Designing a nanobody against prefoldin subunit 4

The nanobody covered a surface of prefoldin subunit 4 from Agaricomycetes where a helix ran through an acidic loop into a pair of strands. Leucines lay among the helix's carboxylates, and the strands carried aliphatic and aromatic side chains. All structures and binding effects described here were predicted by computation, and none was measured at the bench.

Target sequence: MNNMRMLAEEEENDDGTEVTWEDQQRINTFSKLNTRLKSIEERLEELKQEKEALDDLSTELELTDEDDSVLYKIGESFLHLPQPRAMRRLEKDQAVLSAQVLELSAGAEQCEKEMKELKVTLYARFGRAINLDE

Starting nanobody: QVQLQESGGGLVQPGGSLRLSCAASGLDFSVHRMSWYRQAPGKERELVATTSSSGKKTQYADSVKGRFTISRDNAKNTVSLQMNSLKPEDTAVYYCNLPEIVGRVVNYYWGQGTQVTVSS

The two are predicted to dock like this:
């Protein structure tokens, strides 16, 4: 086998795969999806922290006298609310937060699904020449 | 600056009594809920008793109901815990706690703790 050197070089060389316009579009789409997924994950972490804060506040309001006023934040303003009004507003704020989490979680799942499908295609085309793991 | 200082801990025999006190300064005590927590070695800190700003709402851990009584004196900025019929299981560091509600955030203030030891 006096061709062993040529076979080794061919195995190490790019198999001549050219990056097509369609391949470039898939790479661009994967990159955009990855950026969006990272943004969603950051927002979900923020909402988790806010959820923990509202859960703490709910526990404290349950133990507050119904005749007391509470300094509650609505938008960027602080208002003195009677305890029953603060509790009702808190329940509304918790519901809005839960809806946001559900929406963002669905978006992240869709991003992950589409990225997984693109990974399969791109790895089939390029193998080790491309790294899409993040 | 908010400060909470516990006192009244000590060594007592089973069946005995102790009265803990917590003095608060640096804010208007009368508008805040006050609580006693305890932490035994190797365990998580647990709520023992709480009283609303007026003293009208109180809650107790099941393990202390009927034996412990929380009370407050808003004129003196103090909260107290009367502990009767003490058991070895009541051995812990007892902490005074004040939750401050500001906006949608709760700020927690803690005392340094006072040791209660119930043993023969």

Residues are numbered sequentially along each chain, without an antibody scheme. At the start, the binder's CDR2 serines hydrogen-bonded to target D65, while binder R33 and several CDR3 residues surrounded target E60. The tip of CDR3 reached the strand at target L71. Each candidate was made from the best design so far, called the parent, and all substitutions were in the binder.

The first candidate, R33K with G103W and R104V, underperformed the parent in silico by a wide margin. In the parent, R33 formed a salt bridge with target E60, G103 made a backbone hydrogen bond with target L71, and R104 paired with target E50 and D93. The candidate could not be placed reliably on the target, so the damage could not be traced to one change.

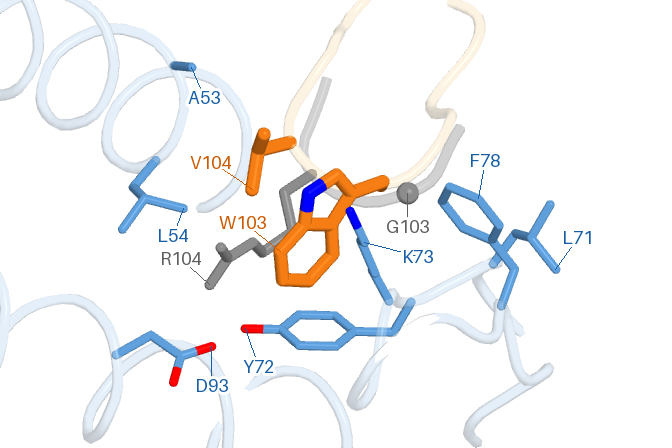
G103W and R104V near target L54, L71 and D93, with old side chains in gray, new ones in orange and target residues in blue. Throughout, dashed lines are the polar contacts of just the one model drawn; only those that persist from model to model count as bonds in the text.

Combining R33L, S53W and K57F also gave a far weaker result, with no dependable pose. Leucine could not reproduce the salt bridge to target E60. The aromatics replaced a serine bonded to target D65 and D68 and a lysine lying against target L63 and T64, so several parental contacts were at risk together.

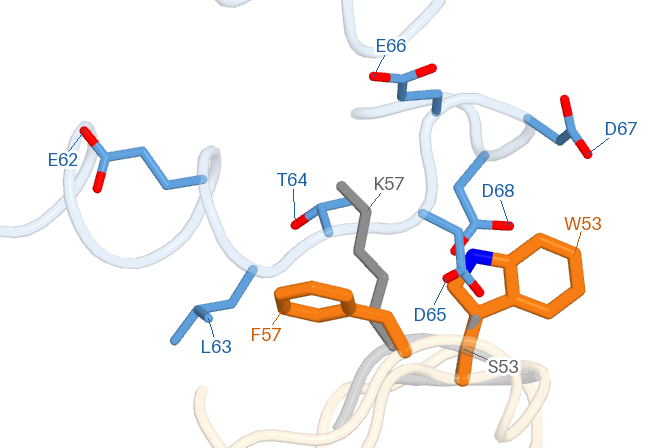
K57F and S53W, laid onto the parent's pose, beside target L63, T64, D65 and D68.

With S53R, P99L, G103V and Y108F, the candidate underperformed heavily and its position was uncertain. Binder P99 and Y108 had both rested against target E60, and phenylalanine lacked tyrosine's hydrogen-bonding hydroxyl. A branched valine may also have strained the backbone where glycine had met target L71.

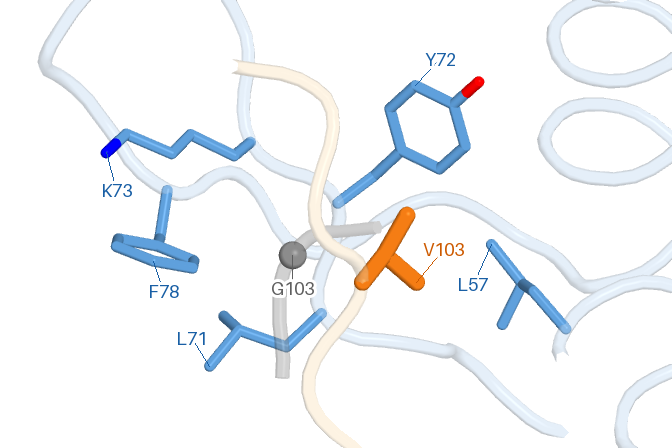
G103V beside target L71, Y72 and K73.

D28S, P99L, G103V and Y108K together fell far below the parent. Binder D28 had made no lasting contact, which cast more suspicion on the CDR3 substitutions facing target E60 and L71. Without a credible complex, that remained an inference.

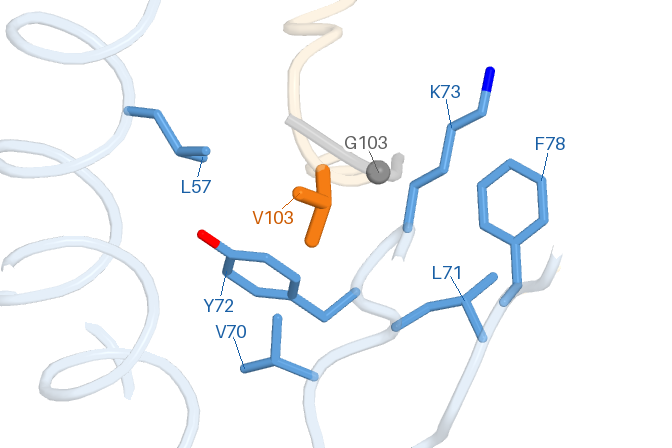
G103V with target V70, L71 and F78.

A candidate carrying S52N, K57R, R104T and Y108F underperformed severely in silico. Threonine could not replace the salt bridges from binder R104 to target E50 and D93, and the other substitutions altered residues bonded to target D65, T64 and E60. No settled pose emerged to show which mattered.

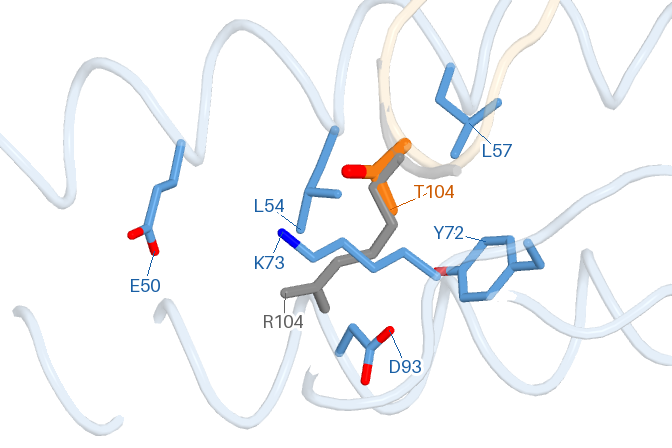
R104T among target E50, L54, Y72 and D93.

The set P99F, R104F and Y108Q likewise did much worse. Phenylalanine could in principle have kept the arginine's packing on target L54 and Y72, though not its charge, while the other substitutions reshaped the surface facing target E60. The modelled placement was too uncertain to reveal new contacts.

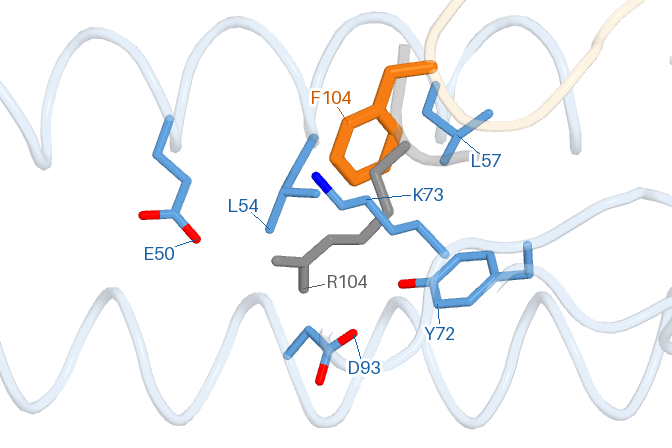
R104F near target L54, Y72 and D93.

Pairing P99N with Y108R gave a candidate that outperformed the parent in silico. Binder N99 stayed against target E60 and added a hydrogen bond to it, while R108 exchanged the tyrosine's contacts with E60 for a salt bridge to target D56. A donor and a cation plausibly suited this acidic helix face, although neither was tested alone. Binder V106 also gained packing on target D56, and binder R104 bonded to the backbone of target K73 while coming close to the like charge of target R89. Both substitutions were carried forward.

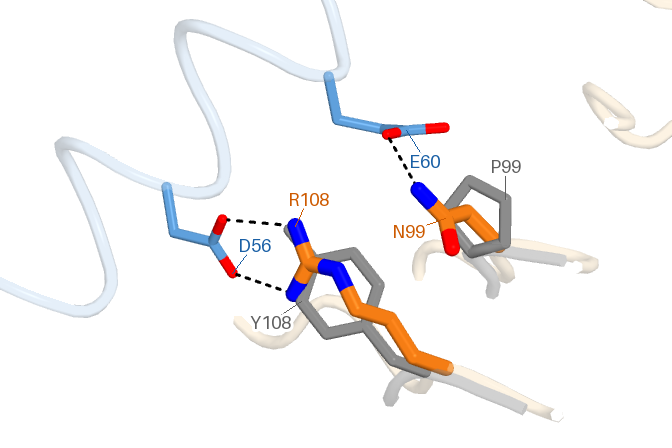
Y108R and P99N with target D56 and E60.

On this new parent, R33K, I101L and R104S underperformed by a large margin. Binder I101 had fitted among target L57, E60, L61 and V70, where even an isomer might have packed differently. Lysine changed the reach toward target E60, and serine gave up the charge that paired with target D93. No trustworthy pose was available to separate these effects.

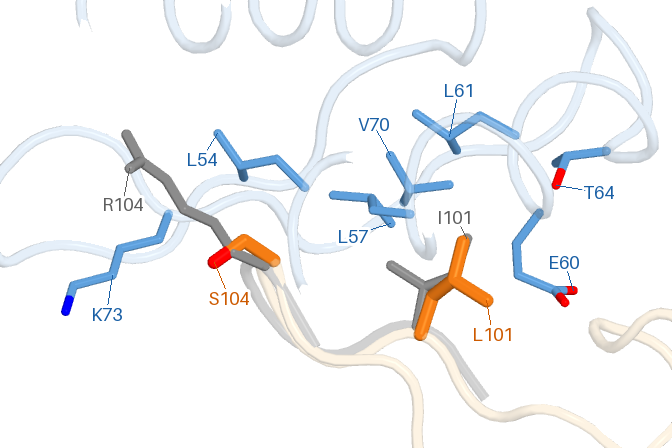
R104S and I101L among target L54, L57, L61 and V70.

Next came V31E, V102A and R104G, which fared far worse than the parent and could not be positioned with confidence. Binder V31 had only grazed target D68, as V102 had target L71 and F78. Trimming both CDR3 side chains probably removed useful surface, including the part that covered target L54 and D93.

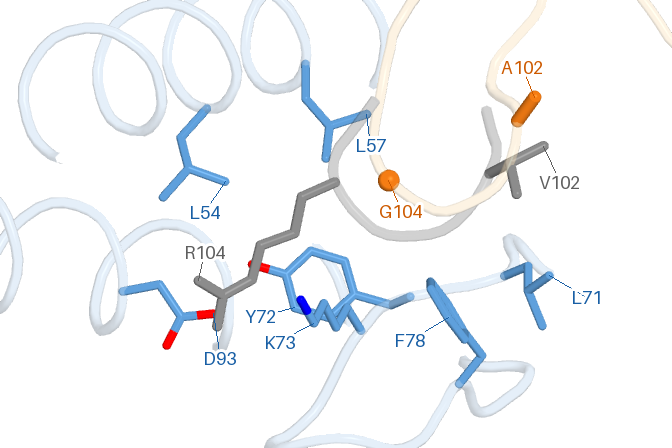
R104G and V102A near target L54, L71, F78 and D93.

At the same positions, V31D, V102F and R104L outperformed the parent in silico. Binder F102 lay against target L71 and F78, which valine had scarcely reached. Binder L104 packed with target L54, Y72 and K73, surrendering the salt bridge to target D93 but also removing the positive charge near target R89. Binder D31 still only brushed target D68. Better nonpolar coverage seemed the likeliest explanation, though no substitution was isolated, and all three entered the parent.

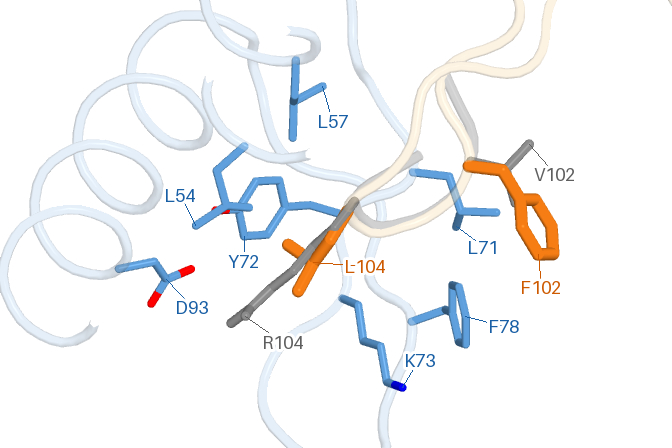
R104L and V102F with target L54, L71, Y72 and F78.

Q59L with V106K underperformed sharply, leaving no well-defined complex. Binder Q59 had leaned on target L63, and V106 on target D56, L57 and E60. Lysine might have seemed suited to those carboxylates, but the site may have needed valine's compact shape against the leucine. A cost from Q59L could not be excluded.

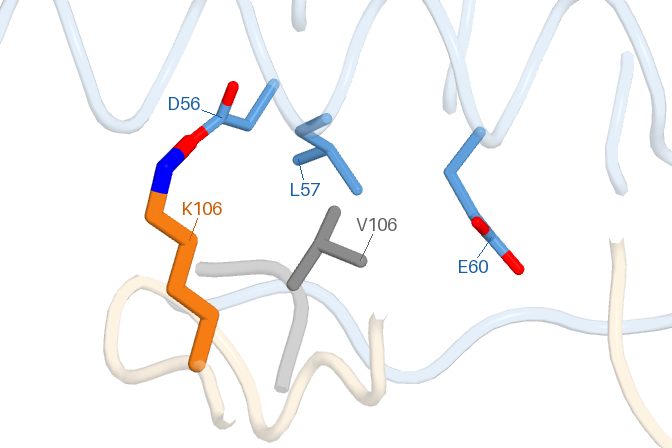
V106K beside target D56, L57 and E60.

The combination S54R, K56L, F102G and G103Y came out far behind the parent. It removed the serine that bonded to target D65, the lysine that paired with target D67 and the ring covering target L71 and F78. It also replaced the glycine bonded to the target strand. Any of these could have contributed, and the pose was unresolved.

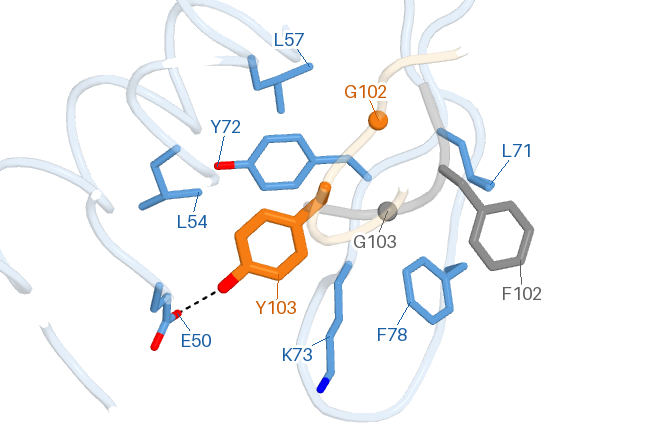
G103Y and F102G near target L71, Y72 and F78.

F29Y, T58I and N99P together performed about level with the parent in silico, and the parent was kept. Binder positions 29 and 58 had no persistent target contact before or after. Proline lost the asparagine's hydrogen bond to target E60 but kept the packing, and binder R108 gained a salt bridge to that glutamate, perhaps in compensation.

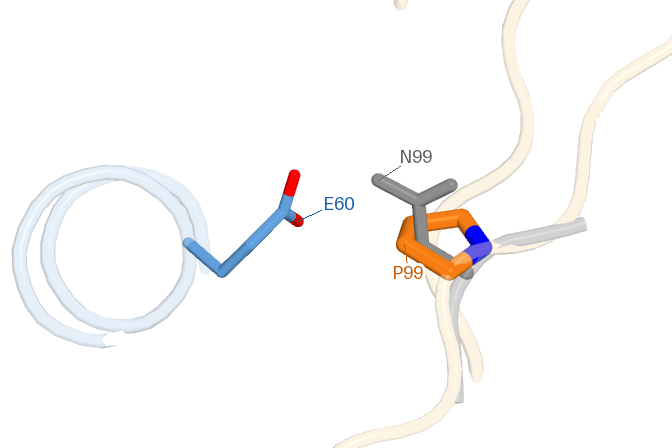
N99P beside target E60.

Introducing S52E, K56R and L104T made the candidate underperform greatly. Binder E52 replaced a hydrogen bond to target D65 with a negative charge near target D68, and binder S53 and S54 lost their bonds to D65 as well. Binder R56 kept neither the lysine's packing on target D65 nor its salt bridge to D67. Since binder T104 still touched target L54, L57 and Y72, disruption along the acidic loop looked the more likely cause.

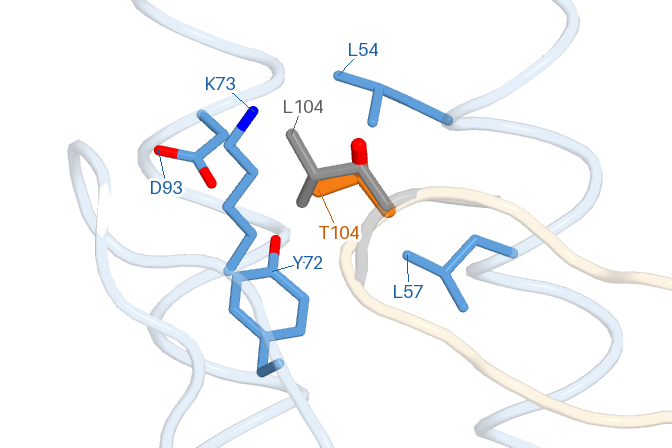
L104T among target L54, L57 and Y72.

A candidate with F29Y, H32N, S53F and N99P outperformed the parent in silico and replaced it. Binder Y29 now packed against target L71 and bonded through its backbone to target H80, while binder S30 engaged target V70 and the L71 backbone. Binder F53 traded hydrogen bonds to target D65 and D68 for packing on D68. There were apparent costs: binder P99 gave up the hydrogen bond to target E60, binder S54 lost its backbone bond to target D65, and binder D31 approached the like charge of target D68. F29Y and N99P had brought no gain alongside T58I, so H32N or S53F may have helped CDR1 settle onto the strand. Binder N32 itself made no stable contact, leaving its role unexplained.

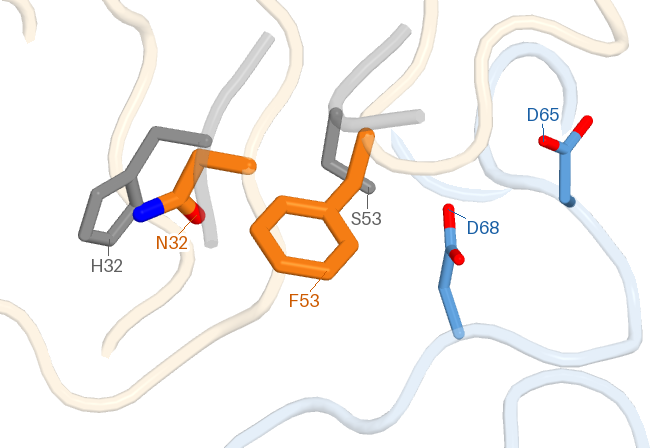
S53F and H32N with target D65 and D68.

That candidate was the best overall, far outperforming the starting nanobody in silico with a confidently predicted interface. It carried F29Y, V31D, H32N, S53F, V102F, R104L and Y108R, with position 99 back at proline.

Final nanobody: QVQLQESGGGLVQPGGSLRLSCAASGLDYSDNRMSWYRQAPGKERELVATTSFSGKKTQYADSVKGRFTISRDNAKNTVSLQMNSLKPEDTAVYYCNLPEIFGLVVNRYWGQGTQVTVSS

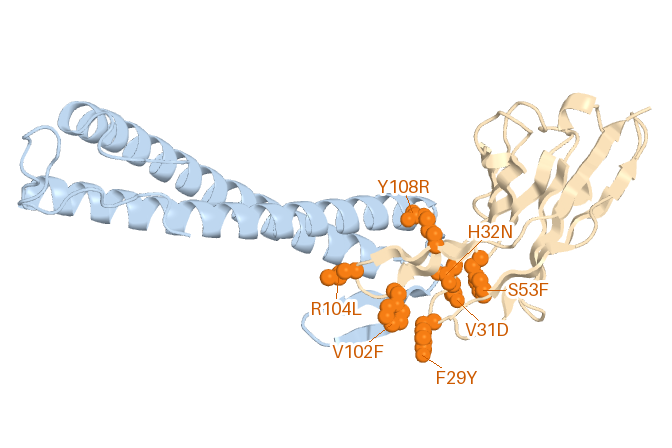
The whole final complex, with the target in pale blue, the binder in pale orange and side chains that differ from the start as orange spheres.

Taken together, the predictions favored a binder that met the target's carboxylates with cations and hydrogen-bond donors and covered the nonpolar surface beside them. Along the helix, that meant binder R33 and R108 facing target E60 and D56, compact I101 and V106 against target L57, and either proline or asparagine at binder position 99. Over the strands, they favored aromatics at binder positions 29 and 102 around target L71, and leucine at 104 between target L54 and Y72. Glycine at binder position 103 kept the backbone bond to target L71. At the acidic loop, binder S52 and S54 held target D65, K56 paired with target D67 and K57 lay along target L63 and T64, while position 53 accepted phenylalanine.

The predictions disfavored candidates that put a carboxylate at binder position 52, placed lysine at 106, shrank the side chain at 102, or replaced R33 or G103. Each of those changes came with others, so they are best treated as risks to avoid, with their individual costs still unknown.